# Reviewing an antibody Fv against a phage gp6-like head-tail connector protein

This site asks a binder to cover hydrophobic helical surface while accommodating the charges around it. Aromatic and aliphatic side chains lie beside numerous carboxylates and a few basic groups, and burying any of those charges without a partner carries a cost.

Target: MWYPAKVTTAATAEPVTLDDVKRRLRVDFADEDVDIELMIASARDHAEKYCNVLFAEQTVELKCDCWGDLARLPVAPVSSVTSIAYVDTDGATQTLAADAYEQRLEGLEPAIVLAYGKQWPAIRSGSRITVTAVAGYEEAPPAVKHALLLFIADAYGTRENSKVDDWTALDALLCNFRRG

Starting Fv: VH: QVQLTESGPGLVAPSQSLSITCTVSGFSLTRYDVHWVRQPPGKGLEWLVVIYYDGGTVYNSALKSRLSISKDNSKSQVFLKMNSLQTDDTAMYYCARFRGPQYWGQGTTLTVSS VL: DIELTQSPATLSVTPGDSVSLSCRASQSIEFLLHWYQQKSHESPRLLIKYAKASMSGIPSRFSGSGSGTDFTLSINSVETEDFGMYFCQQSASSRYTFGGGTKLEIK

Structure prediction before any mutation:
């Protein structure tokens, strides 16, 4: 079983910039910059929960109970796995050799599988395996950026409409990025 | 310093009309929307109406037939009117600015009683 | 109109307890839900904007979560100044609505 992910290095950029949002909203003053930054962060979080995907690149520490859990990582996308650590039967922390496993990171179903001819080492009963990885899109896809701008326009309250029923348009923009 | 201040009649007889003024300072009514919210004694908050910076309005759907809102940008005043008052219109009436940093007035009490 | 249902209506707790207040929307409002505190004889005070963004000066023991239709305000280790009314409000429609409120009171 996977434990909640821990962010060890936070994302340095949001998928859309303050300037991009202000341009879309046609806002040319700074009075609301802090509030718009809150809108950007909240819109990203909403899209991430809808898709079960990270749209900002960050370093995470992922903990699980057994080697079999590695067959499906709890975050996506993953661009690299930096290290895998475990506690051996003597209680010493060890780093799994990189040639012991293969990283299958394409798409939204990242996995770590045992390399041909290798075996998982024995681990101390009750200990956790720790995977350190870079997760999230380095650059959000254009459809995701567009969806975020639509969410932010709703938040800003520009009067275009009863946006509550635009679920179909937002779903169409995000459907290919949902992780089942 | 942003301030909103409500002023109204305090006590009104049933079937009469309410007129309340919100006077604002520290921001322009040509740039910010102003909302009205009321709260009956011991009860929750009820949003009433907004007047947008450009003069557009949106009303609470249940009260639309009895409400009107207008403003004078040069006097920094917003006017709320409500017709055909009933005892259940007794409440604290607030004006507020929601966009940007949020500000509320202190409220003015309306009592509808014979 | 978008209906917001708050639960429970009343929470009776001892200072130091941790609590969660619920707000449920009748339809998706994305992240456009805001939380207010109101103490006796005061105007409402905005605590949380956009479901989870804390306003300046709000103690870190207050946090918001949720999106879509289900939202939660959490208060870790309630303090005596936290007792009062709590309201949620949506801005997804041009016609704003408030929830009915949750009273947080001393046990």

Structures and outcomes alike are computed, with each effect drawn from a comparison of predicted interfaces and nothing measured. Binder residues carry H: or L: for the heavy or light chain, and target residues have no prefix. Numbering is sequential along each chain.

## Aspartate in place of L:Ser91, glutamate in place of L:Ala92

In CDR-L3, L:Ser91 has no steady contact and L:Ala92 only grazes Val164. Under these substitutions, predicted binding is far worse than the starting design's. No reliable pose emerges. Adjacent carboxylates may be hard to accommodate near an acidic surface, but their effects cannot be separated.

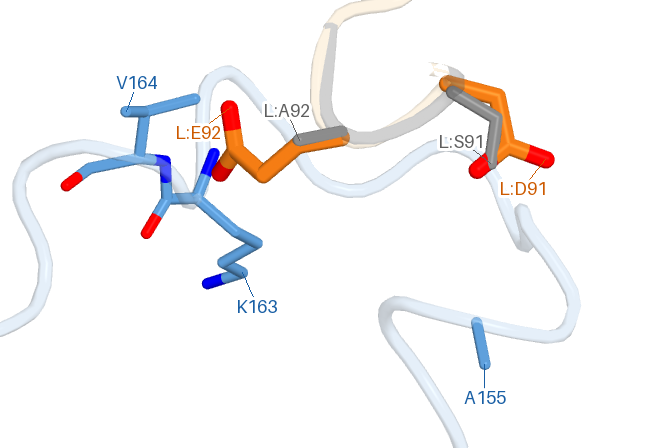
L:Asp91 and L:Glu92 on the earlier pose near Ala155, Lys163 and Val164, with old side chains gray, new ones orange and target residues blue. Dashes in these pictures mark polar contacts in a single prediction; some don't hold up in repeat predictions, and the text doesn't count them.

## Arginine in place of L:Lys49, serine in place of L:Tyr50

The framework lysine forms a salt bridge with Asp35. The CDR-L2 tyrosine hydrogen-bonds to Asp35, lies against it, Leu38 and Met39, and makes a backbone hydrogen bond with Ser42. Together, the substitutions impair predicted binding.

L:Arg49 touches Glu32 and Asp35 without a salt bridge, and L:Ser50 reaches only Asp35. The pose shifts, adding heavy-chain contacts but breaking the H:Arg31 salt bridge to Asp31. Uncovering Leu38 and Met39 plausibly contributes to the loss.

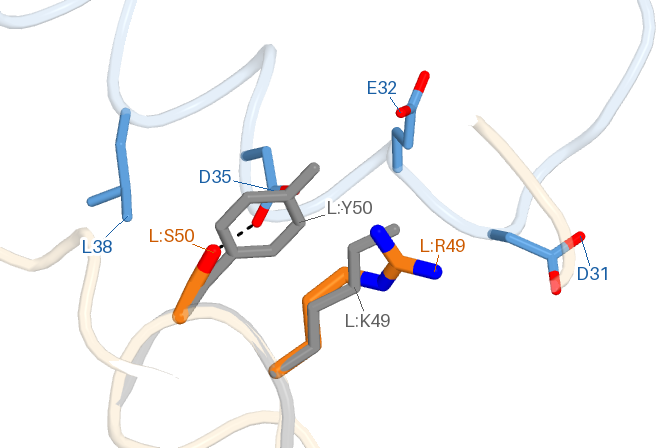
L:Arg49 and L:Ser50 near Asp31, Glu32, Asp35 and Leu38, with the old binder overlaid on the new pose.

## Leucine in place of L:Phe31, tyrosine in place of L:Ser94

L:Phe31 in CDR-L1 nestles among Ser42, Ala43, His46, Phe151 and Ala155, while L:Ser94 in CDR-L3 brushes Arg159. The variant is predicted to bind far worse, and its placement is uncertain. Leucine may underfill the ring's niche, or tyrosine may crowd the target loop.

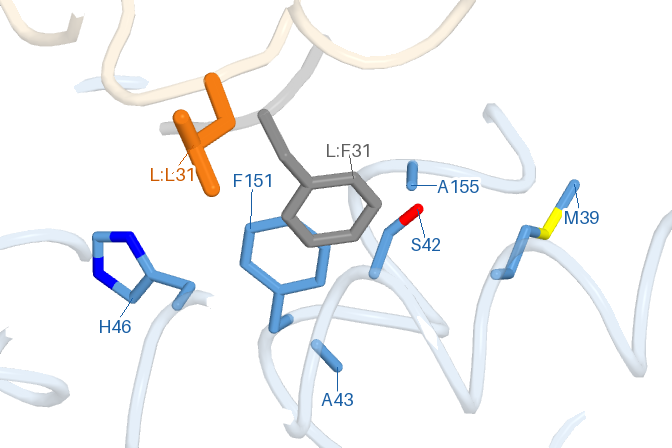
Leucine in place of L:Phe31, with Ser42, Ala43, His46, Phe151 and Ala155.

## Threonine in place of H:Tyr53, phenylalanine in place of L:Glu30

H:Tyr53 in CDR-H2 makes no lasting contact. L:Glu30 in CDR-L1 rests on His46 and Phe151, close to the like charge of Asp154. Predicted affinity rises, and this candidate becomes the running best.

L:Phe30 keeps both packing partners and adds Trp167, while H:Thr53 stays off the target. Exchanging a repelled carboxylate for a ring among aromatics is the likelier cause, though it is not tested alone.

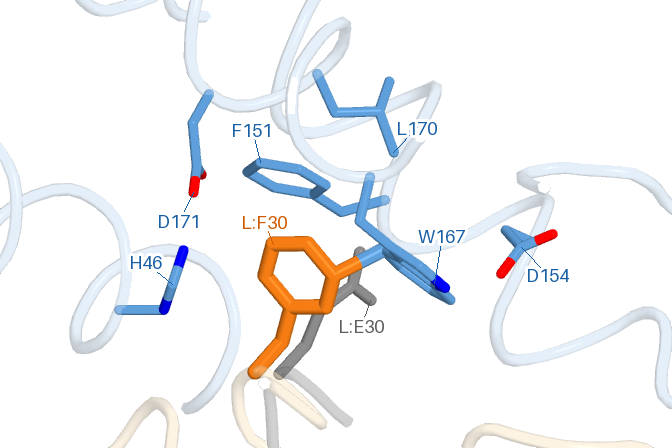
Phenylalanine in place of L:Glu30, with His46, Phe151, Asp154 and Trp167.

## Tyrosine in place of H:Arg99, tyrosine in place of L:Arg95

The CDR-H3 arginine lies against Glu32 and Tyr156 and hydrogen-bonds to the Tyr156 backbone. The CDR-L3 arginine pairs with Glu160. With both replaced, modelled binding is much worse, and no dependable pose is found. Removing positive charge beside two glutamates probably costs more than the rings can return.

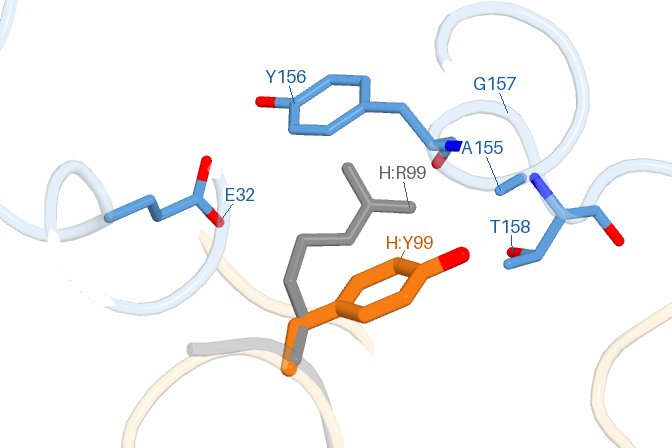
H:Tyr99 on the earlier pose near Glu32, Tyr156 and Thr158.

## Methionine in place of H:Tyr52, aspartate in place of L:Tyr50

H:Tyr52 in CDR-H2 leans on Arg159, and L:Tyr50 spans the helix from Asp35 to Ser42. This pair severely impairs predicted binding, leaving the pose unresolved. Aspartate would bring like charge to Asp35 and cover Leu38 and Met39 poorly, while methionine offers Arg159 no aromatic face.

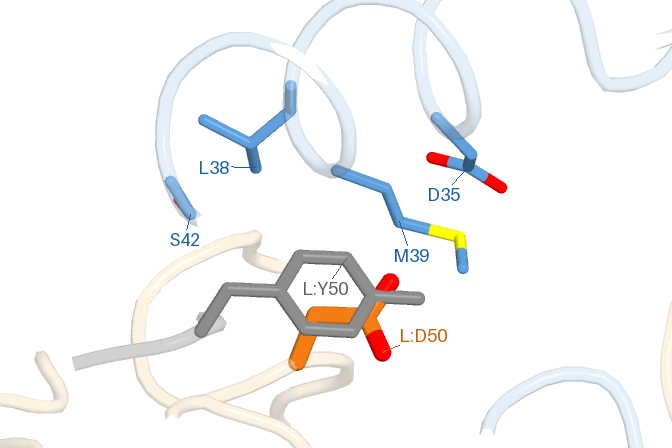
Aspartate in place of L:Tyr50, with Asp35, Leu38, Met39 and Ser42.

## Arginine in place of H:Tyr32, arginine in place of L:Lys52

H:Tyr32 in CDR-H1 skims Asp31 and Glu32. L:Lys52 in CDR-L2 forms a salt bridge with Asp45 but sits near Arg44. The variant is expected to bind about equally, so the running best stands.

H:Arg32 bridges to Asp31 and touches Glu32. L:Arg52 contacts Ser42 and Asp45 without a salt bridge, still near Arg44. One ion pair gained may offset one lost.

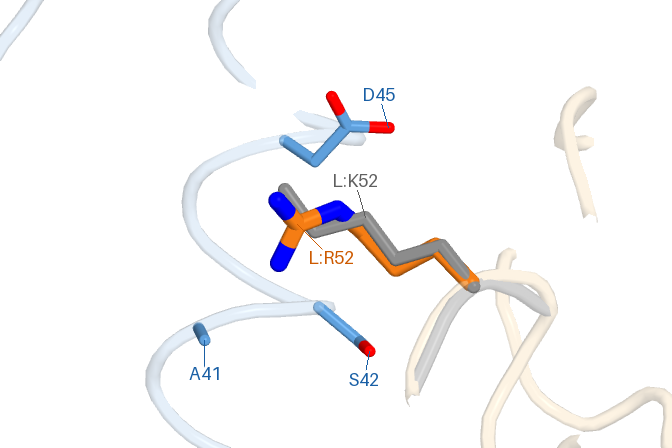
Arginine in place of L:Lys52, with Ala41, Ser42 and Asp45.

## Serine in place of L:Lys52, glutamate in place of L:Ala92

The lysine sits between attraction to Asp45 and repulsion from Arg44, and the alanine now just reaches Trp167. Predicted affinity climbs above the running best, and both substitutions carry forward.

L:Ser52 only grazes Ser42 and Asp45. L:Glu92 and L:Ser91 gain backbone hydrogen bonds with Lys163, and L:Tyr50 adds packing on Ser42. These gains and relief from Arg44 may outweigh the lost salt bridge and the glutamate's proximity to Asp154. Since glutamate is tolerated here, L:Asp91 becomes the stronger suspect in the first candidate.

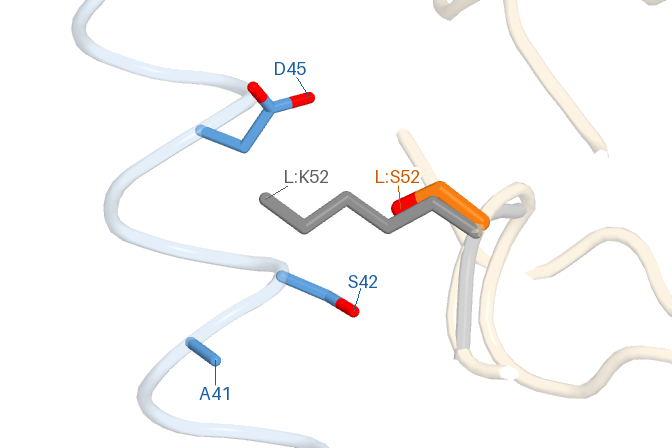
Serine in place of L:Lys52, with Ala41, Ser42 and Asp45.

## Arginine in place of L:Lys49, threonine in place of L:Tyr50

Both old residues engage Asp35, and the tyrosine also covers Leu38, Met39 and Ser42. Under this pair, predicted binding is far worse, with no trustworthy pose. Threonine is probably too small to replace the ring, although arginine accompanies both this and the serine variant and may share responsibility.

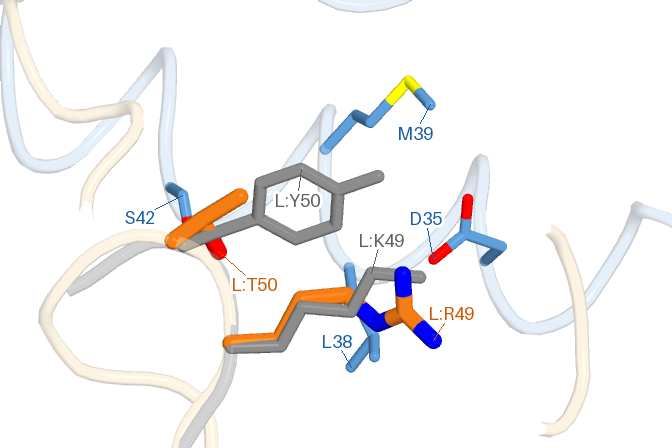
L:Arg49 and L:Thr50 on the earlier pose near Asp35, Leu38, Met39 and Ser42.

## Aspartate in place of H:Arg31, alanine in place of L:Glu92

H:Arg31 in CDR-H1 touches Phe29 and pairs with Asp31, while L:Glu92 has its backbone hydrogen bond with Lys163. The substitutions sharply impair predicted binding. Neither new residue holds a steady contact. Earlier designs tolerate L:Ala92, so reversing the charge opposite Asp31 likely explains much of the drop.

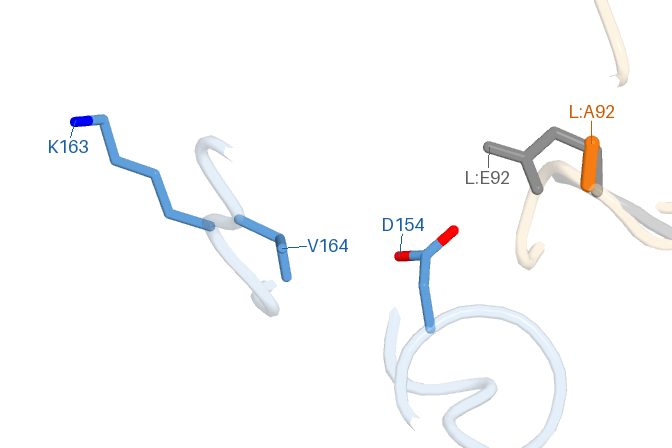
Alanine in place of L:Glu92, with Asp154, Lys163 and Val164.

## Tyrosine in place of L:Phe30, serine in place of L:Glu92

The phenylalanine sits against His46, Phe151 and Trp167, and the glutamate engages Lys163. The variant is predicted to bind worse. L:Tyr30 keeps the same partners, but L:Ser92 scarcely reaches Lys163, and the distant H:Arg31 salt bridge disappears. Those polar losses offer a readier explanation than the added hydroxyl.

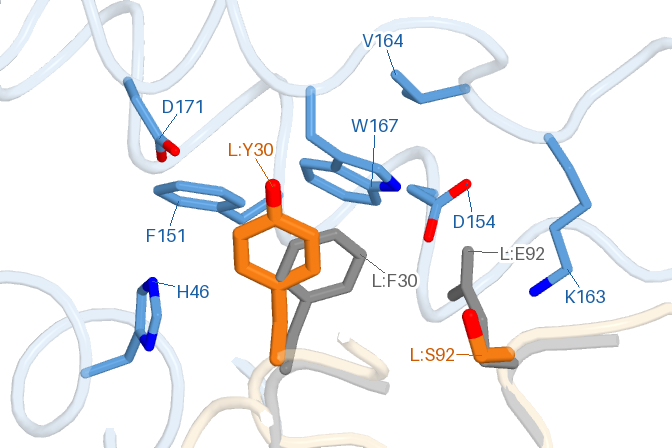
L:Tyr30 and L:Ser92, with His46, Phe151, Asp154, Lys163 and Trp167.

## Phenylalanine in place of L:Tyr50, isoleucine in place of L:Ser52

The tyrosine covers the helix and hydrogen-bonds to Asp35, while the serine lightly touches Ser42 and Asp45. Modelled affinity rises, making this the running best.

L:Phe50 gives up Asp35 but retains Leu38, Met39 and the backbone hydrogen bond with Ser42. L:Ile52 settles against Ser42 and Asp45, and L:Ser94 moves from Arg159 to Glu160. The hydroxyl appears dispensable, and fuller uncharged packing at position 52 may supply the gain.

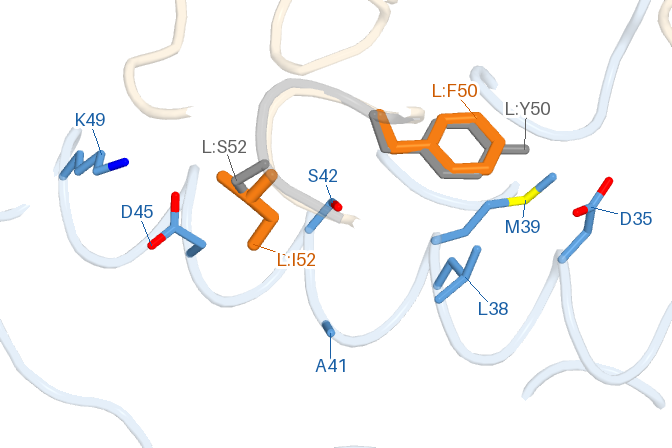
L:Phe50 and L:Ile52, with Asp35, Leu38, Met39, Ser42 and Asp45.

## Threonine in place of L:Ser93, aspartate in place of L:Ser94

In CDR-L3, L:Ser93 has no stable partner, while L:Ser94 holds Glu160 through packing and both side-chain and backbone hydrogen bonds. Under these substitutions, predicted binding is much worse. Neither replacement keeps a target contact. Aspartate probably turns a hydrogen-bonding match with Glu160 into repulsion.

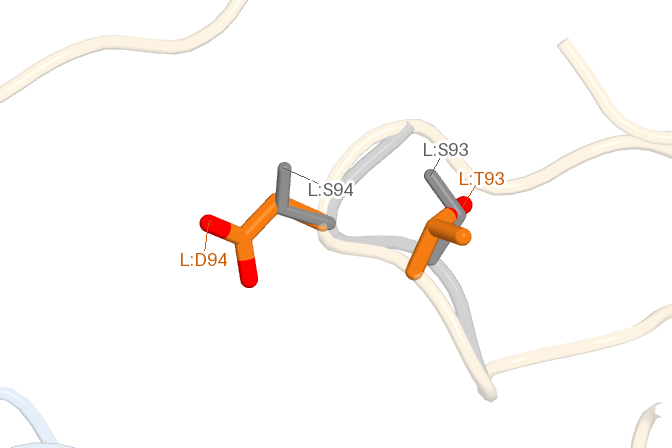
L:Thr93 and L:Asp94, with the old binder overlaid on the new pose and no target residues drawn.

## Threonine in place of L:Phe50, aspartate in place of L:Ser93

The ring covers Leu38 and Met39, and the serine has no steady contact. This pair greatly impairs predicted binding and yields no convincing pose. Threonine now fares badly with L:Lys49 intact, which strengthens the case for the ring, though the added acid could also hurt.

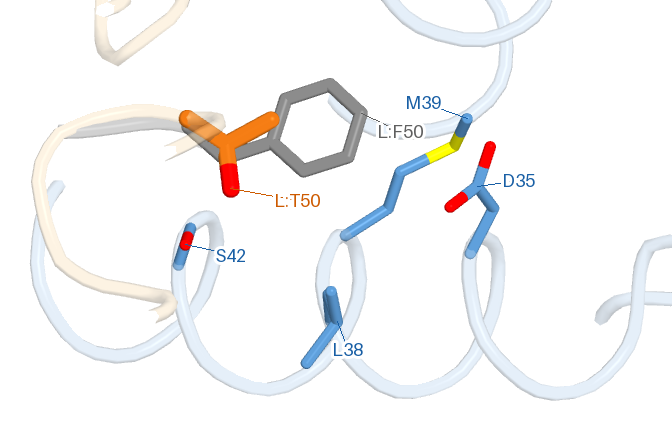
L:Thr50 on the earlier pose near Asp35, Leu38, Met39 and Ser42.

## Asparagine in place of H:Asp54, isoleucine in place of L:Phe50

H:Asp54 in CDR-H2 forms a salt bridge with Arg159, and L:Phe50 lies on Leu38 and Met39. The variant is expected to bind far worse, with its pose undetermined. Hydrophobicity without a flat ring may be insufficient, but neutralizing the partner of Arg159 confounds that reading.

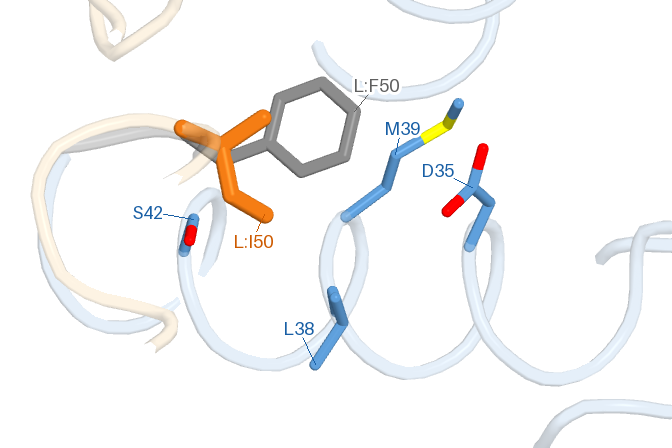
L:Ile50 on the earlier pose near Asp35, Leu38, Met39 and Ser42.

## The resulting design

The overall best carries H:Thr53, L:Phe30, L:Phe50, L:Ile52 and L:Glu92. It is predicted to bind far better than the start, with a confidently modelled interface.

Final Fv: VH: QVQLTESGPGLVAPSQSLSITCTVSGFSLTRYDVHWVRQPPGKGLEWLVVIYTDGGTVYNSALKSRLSISKDNSKSQVFLKMNSLQTDDTAMYYCARFRGPQYWGQGTTLTVSS VL: DIELTQSPATLSVTPGDSVSLSCRASQSIFFLLHWYQQKSHESPRLLIKFAIASMSGIPSRFSGSGSGTDFTLSINSVETEDFGMYFCQQSESSRYTFGGGTKLEIK

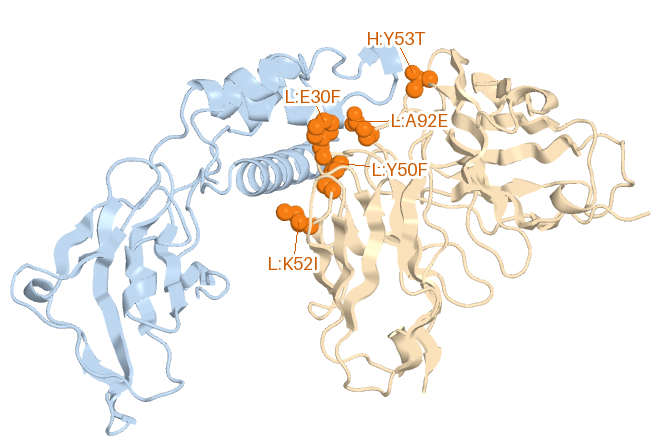
The whole final complex, with the target pale blue, the binder pale orange and side chains that differ from the start as orange spheres.

## What this target wants

The predictions favor aromatic light-chain side chains over the helices: L:Phe30 against His46, Phe151 and Trp167, L:Phe31 in the neighboring niche, and L:Phe50 across Leu38 and Met39. Beside them, uncharged L:Ile52 suits a spot where Asp45 and Arg44 make competing demands.

Around that core, they favor matched charges: H:Arg31 with Asp31, H:Arg99 with Glu32, L:Lys49 with Asp35, and H:Asp54 with Arg159, which H:Tyr52 also contacts. L:Glu92 forms a salt bridge with Lys163 in the final model, and small, neutral L:Ser94 hydrogen-bonds to Glu160.

They disfavor nonaromatic residues at light-chain positions 31 and 50, acids facing Asp31, Asp35 or Glu160, and removing H:Arg99 and L:Arg95 together. Every candidate changes two residues, so each single-position preference is an inference, best supported for the ring at light-chain position 50.